The target is a phosphoesterase from Oscillospiraceae, possibly a single domain of it.

Target sequence: MRIVVFSDSHNEFFAIKRILDLNQGRADLFLHLGDGNREFEDIRDLYPGCAFLGVAGNCDRLCREKGEREFTEGGVRILMTHGHAYGVKNGLSSLVREAEKRGIGLVLYGHTHHAKITRQDGVVLFNPGTLRPSCDQTATYGIVDLVDGAINCKIVEA

Starting minibinder: MTEEEERRGERRVDRSQRIVERLSGKFDEEDREEILRRFREAKEFWLKYIQKASNATSYGDVRKYIKAARRERRKERRRRD

All structures and binding effects described here came from computation, not measurement.

The first variant changed the binder's A to I at position 56 and Y to F at position 59. A56 had grazed target F14, while Y59 had rested against target F13 and E39 and hydrogen-bonded to D42. The prediction was for much weaker binding than the starting design, which stayed the reference. The binder shifted, and neither new residue kept a steady contact. Phenylalanine lacks tyrosine's hydroxyl, so losing the bond to D42 may have contributed.

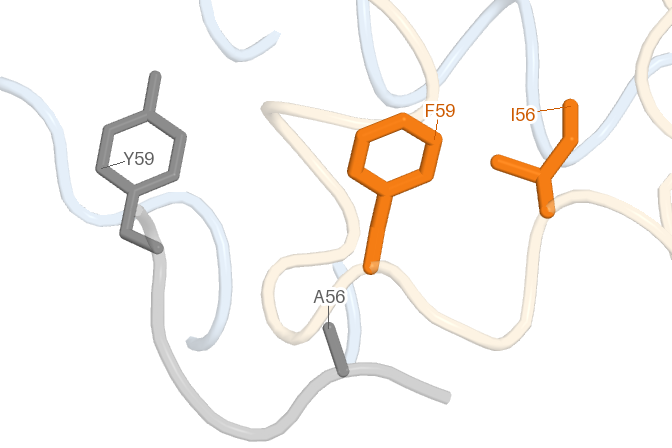
Y to F at 59 and A to I at 56, with the old binder laid onto the new pose, old side chains gray, new ones orange, and no target residue (blue) within drawing range. Each close-up shows one of several predicted models, with close polar atoms joined by dashes; the text goes by what most predictions agree on, which may be fewer bonds.

Next came S to N at position 58 and R to V at position 70. S58 had brushed target F14, and R70 had formed salt bridges with target D42 and D45. The computed effect was strongly unfavorable. No reliable pose emerged, though valine plainly could not replace a positive charge beside those aspartates.

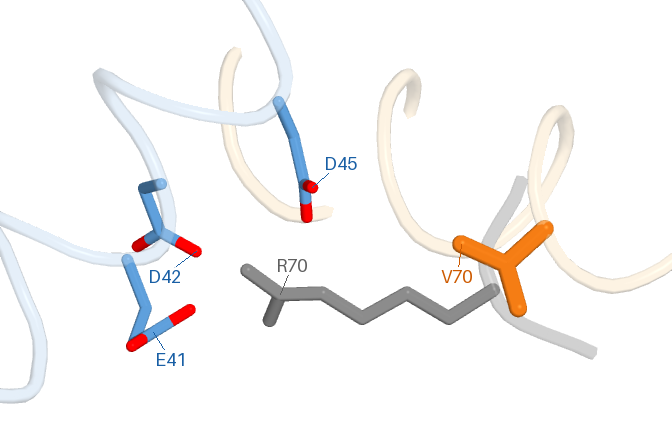
R to V at 70, with target E41, D42 and D45.

Another variant combined A to L at position 53 with S to Y at position 54. Both original residues had lightly touched target L46, and S54 also K17. This variant was predicted to bind far less tightly than the reference. It could not be placed with confidence, so crowding from the larger side chains was only a guess.

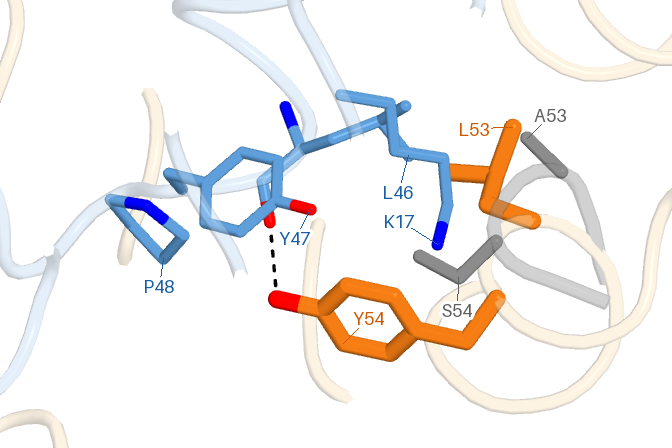
S to Y at 54 and A to L at 53, with target K17, L46, Y47 and P48.

Then F to Y at position 27 was paired with S to L at position 54. F27 had lain against target L53, F71 and E73, while S54 had only skimmed K17 and L46. There was reason to expect stronger binding, and this became the reference, carrying both substitutions forward. Y27 kept the ring's contacts and added a hydrogen bond to E73. L54 settled against target L46 and Y47, a natural setting for a hydrophobic side chain. Either substitution, or both, could have supplied the gain.

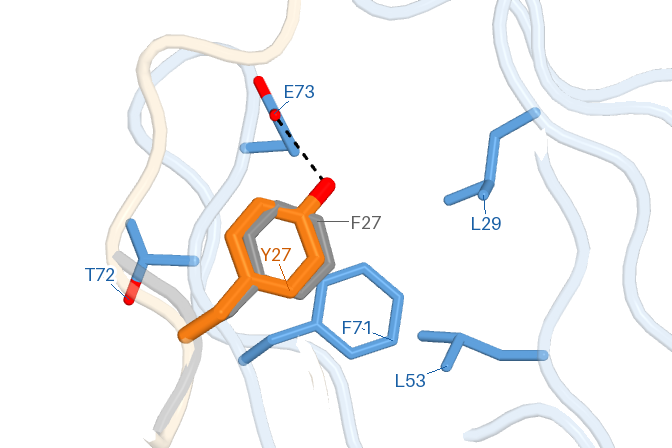
F to Y at 27, with target L29, L53, F71, T72 and E73.

The following variant had L to M at position 23 and A to D at position 56. L23 had sat against target M1 and D28, and A56 at the edge of F14. The modelled effect on binding was very unfavorable. M23 made only glancing contacts, D56 made no steady ones, and the backbone hydrogen bond from binder G25 to target E73 disappeared. Flexible methionine may have filled the site less snugly than leucine.

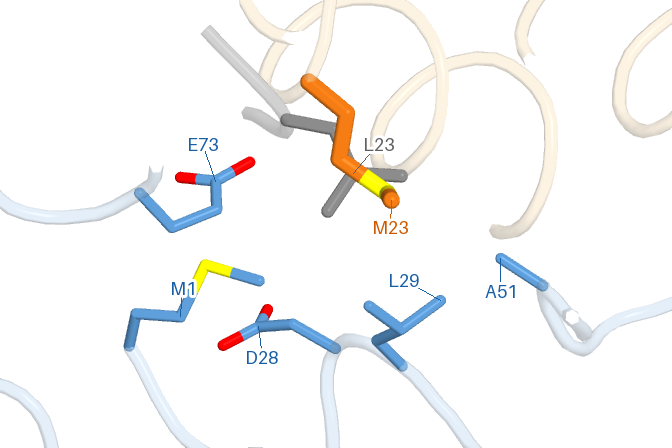
L to M at 23, with target M1, D28, L29, A51 and E73.

W to H at position 46 came with Y to N at position 59. W46 had leaned on target D45 and hydrogen-bonded to its backbone, and Y59 had spanned F13, E39 and D42. In the prediction, this variant bound less tightly than the reference. H46 lost steady contact, and N59 only brushed target N11, F13 and F14. Together with the earlier phenylalanine, this suggested that position 59 used both ring and hydroxyl, although neither substitution was tested alone.

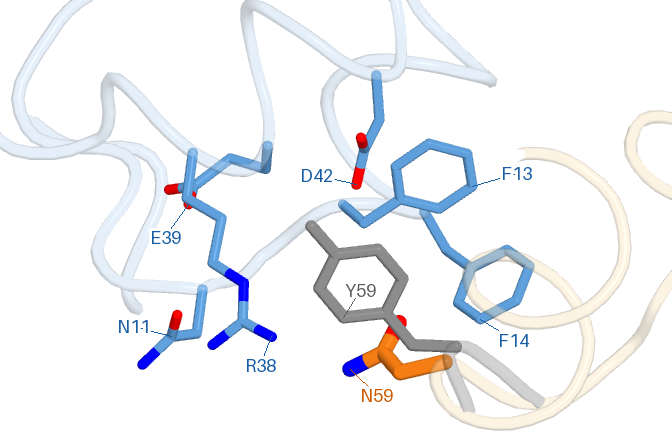
Y to N at 59, with target N11, F13, F14, R38, E39 and D42.

Next were Y to M at position 27 and F to L at position 39. Y27 had contacted target L53, F71 and E73, and F39 had covered the target's P48, G49 and C50 loop. Binding was expected to become much weaker. M27 just reached L53 and F71, without the hydrogen bond to E73, and L39 kept only G49. Flat rings probably covered these surfaces better than aliphatic chains.

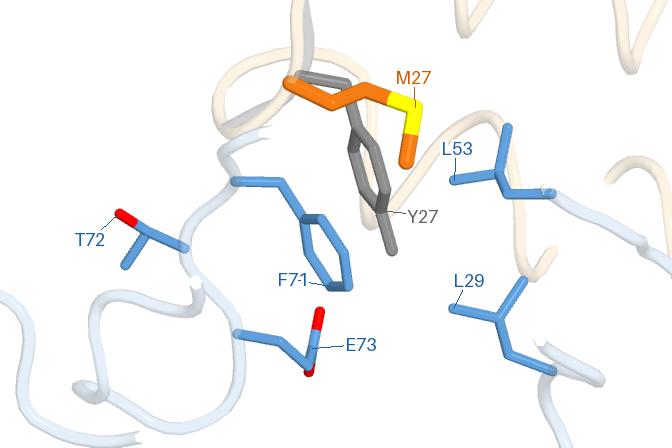
Y to M at 27, with target L29, L53, F71, T72 and E73.

Another variant joined F to Q at position 39 with R to L at position 70, replacing the ring over the target's P48 loop and the arginine bridging D42 and D45. The predicted effect was heavily unfavorable. No trustworthy pose was found. As with valine at 70, losing the charge was a plausible cause, but a polar glutamine at 39 could also have mattered.

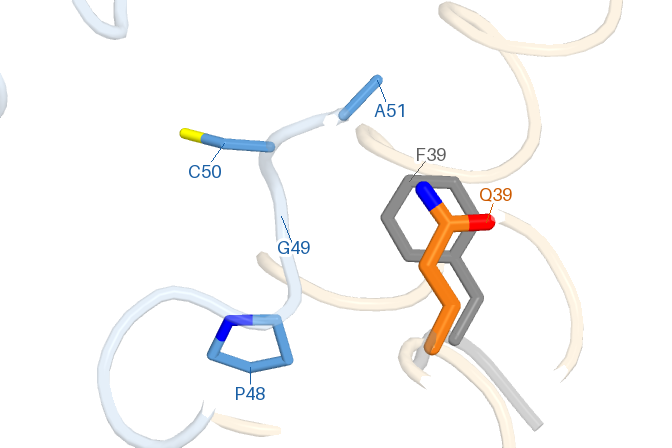
F to Q at 39, with target P48, G49, C50 and A51.

F to I at position 39 was then combined with I to L at position 50. F39 had lain along the target's P48 loop, and I50 against L46 and P48. This variant was modelled as a weaker binder than the reference. I39 only grazed P48, and L50 only grazed D45 and L46. Both remained hydrophobic, so shape seemed to matter as well.

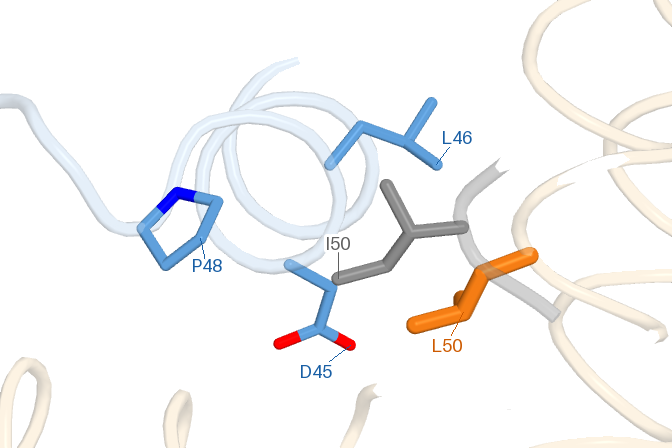
I to L at 50, with target D45, L46 and P48.

The next substitutions were R to G at position 22 and D to L at position 31. R22 had formed a salt bridge with target D28, and D31 with target K66 and R69. There was reason to expect far weaker binding. The binder moved, G22 made no steady contact, and L31 landed on target L53, F71 and E73. That new packing apparently could not repay the lost charge pairs and nearby backbone hydrogen bonds. Glycine may also have loosened the helix.

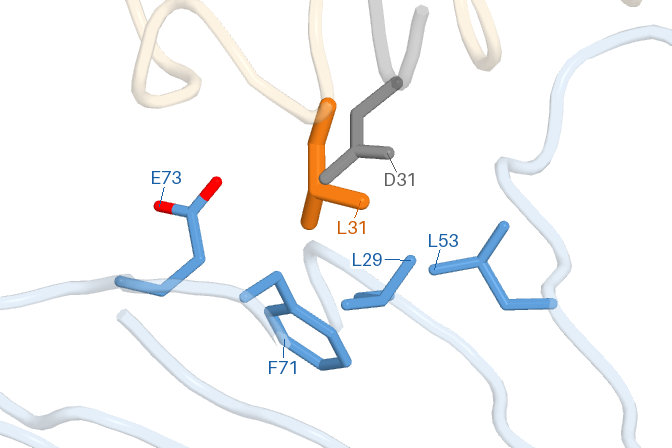
D to L at 31, with the old binder laid onto the new pose and target L29, L53, F71 and E73.

I to A at position 50 was tried with I to F at position 66. Both isoleucines had touched target L46, with I50 also meeting P48 and I66 meeting D42. The computed effect was sharply unfavorable. Without a dependable pose, a gap at 50 and crowding at 66 both remained possible explanations.

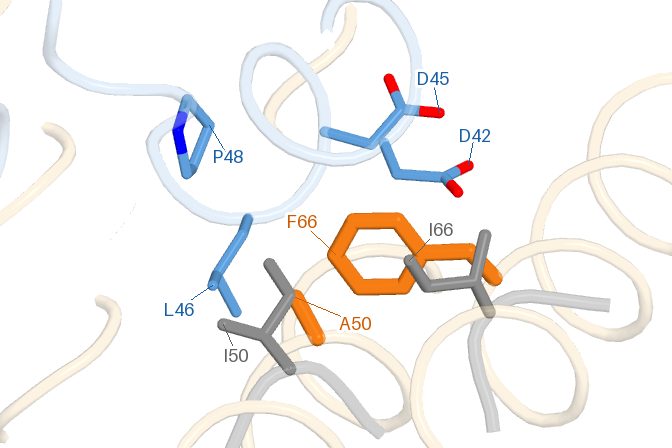
I to F at 66 and I to A at 50, with target D42, D45, L46 and P48.

Then came Y to G at position 27 and R to Q at position 63. Y27 had sat on target L53, F71 and E73. R63 had formed a salt bridge with target D42 while lying close to the like-charged R38. The variant was predicted to bind less tightly than the reference. The pose shifted, G27 had no steady contact, and Q63 only skimmed R38 and D42. Any relief from repulsion seemed too small to offset losing the ring and the salt bridge.

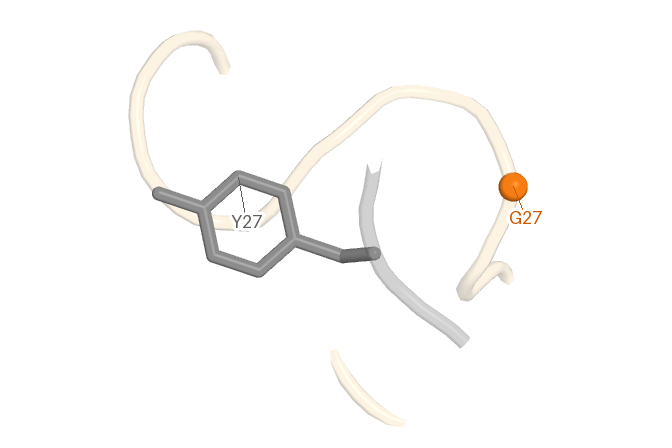
Y to G at 27, with the old binder laid onto the new pose and no target residue within drawing range.

S to A at position 16 was paired with A to Y at position 69. Neither original residue had touched the target consistently. Stronger binding was expected, and this became the reference with both substitutions kept. Y69 reached target D45, while A16 still had no steady contact. The binder also shifted: its I19 met target G49 and A51 and its R22 met M1, while backbone hydrogen bonds to T72 and E73 were lost. The gain could have come from the tyrosine, alanine's preference for helices, or the new seating.

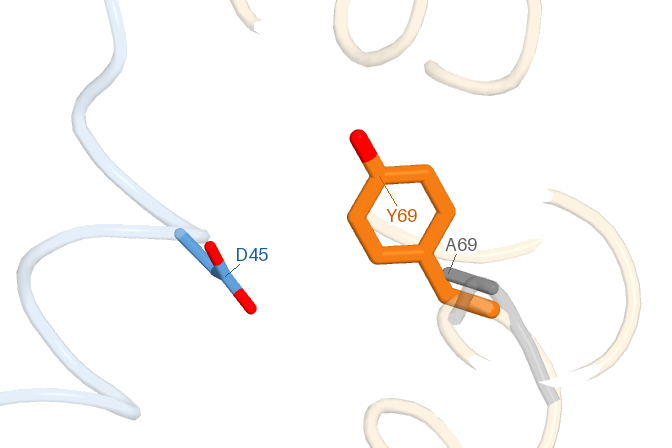
A to Y at 69, with target D45.

The following variant had A to G at position 42 and W to Y at position 46. Both original residues had rested on target P48. The modelled effect was strongly unfavorable. G42 lost contact, Y46 only brushed P48, and the binder shifted, giving up the I19 contacts with G49 and A51. Proline often sits well against a broad aromatic face, and the smaller residues probably cradled it less well.

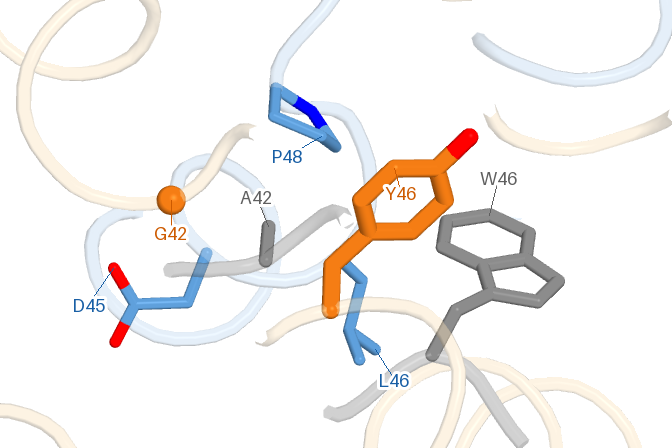
W to Y at 46 and A to G at 42, with target D45, L46 and P48.

G to E at position 60 came with I to L at position 66. G60 had made no steady contact, and I66 had sat against target D42 and L46. This variant was predicted to bind about as tightly as the reference, which was retained. E60 stayed clear of the target, and L66 kept the same partners. Position 66 therefore seemed to tolerate another aliphatic residue of similar size.

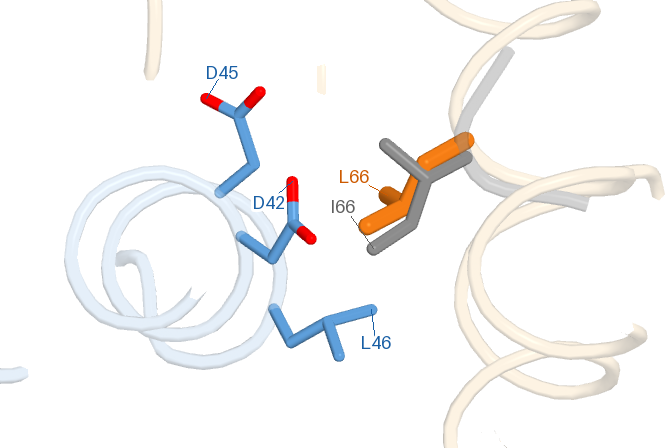
I to L at 66, with target D42, D45 and L46.

A to G at position 42 was also tried with E to R at position 44. A42 had touched target P48, while E44 had no steady partner. The expectation was for much weaker binding. Neither new residue held a contact, and the binder again shifted and lost its I19 packing. Both variants with G42 behaved this way, which pointed to the missing methyl group or a less stable helix, without isolating either.

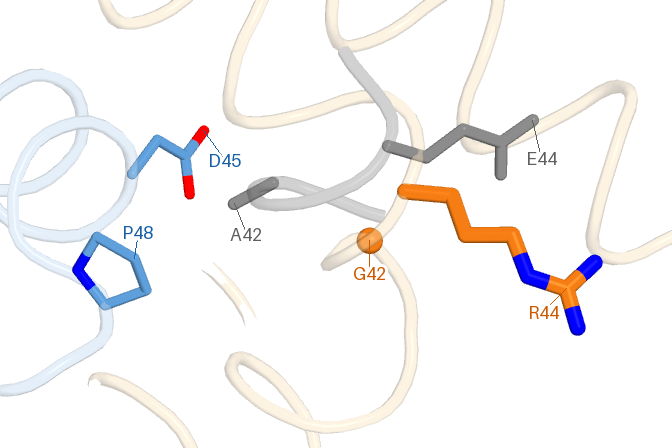
A to G at 42 and E to R at 44, with target D45 and P48.

The best design overall carried S to A at position 16, F to Y at position 27, S to L at position 54 and A to Y at position 69. It had a confidently modelled interface and was predicted to bind far better than the start.

Final minibinder: MTEEEERRGERRVDRAQRIVERLSGKYDEEDREEILRRFREAKEFWLKYIQKALNATSYGDVRKYIKAYRRERRKERRRRD

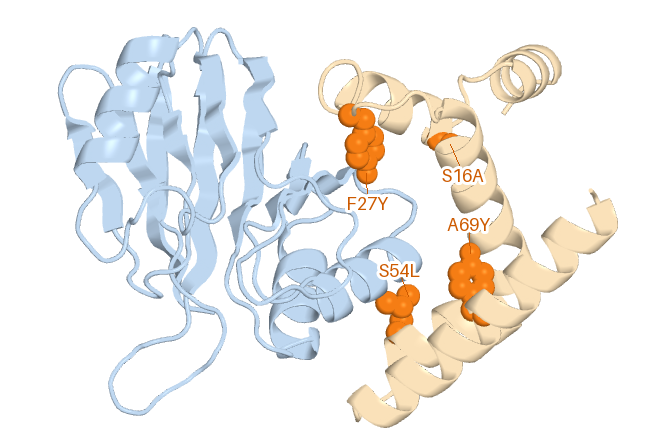
The whole final complex, with the target pale blue, the binder pale orange, and side chains that differ from the start as orange spheres.

For this target, the predictions favored positive charge facing its acidic helix: binder R63, R70 and R73 paired with target D42 and D45, while Y69 lay against D45. Binder Y59 supplied a ring for target F13 and a hydroxyl for D42, with V62 alongside. Around target L46, they favored moderately sized aliphatic residues, namely I50, L54 and either isoleucine or leucine at 66. Target P48 was best covered by binder F39, A42 and W46.

At the other end, the predictions favored hydrophobic I19 and L23 over target A51, with binder R22 paired to target D28 and binder D28 to target K66. They also favored a ring at position 27, where tyrosine ended up against target L53 and R69 and hydrogen-bonded to R44. Because substitutions always came in pairs, these preferences were inferences. The changes to avoid appeared to be removing salt bridges, shrinking or replacing the aromatic residues at 39, 46 and 59, losing the ring at 27, and putting glycine at contact positions in helices.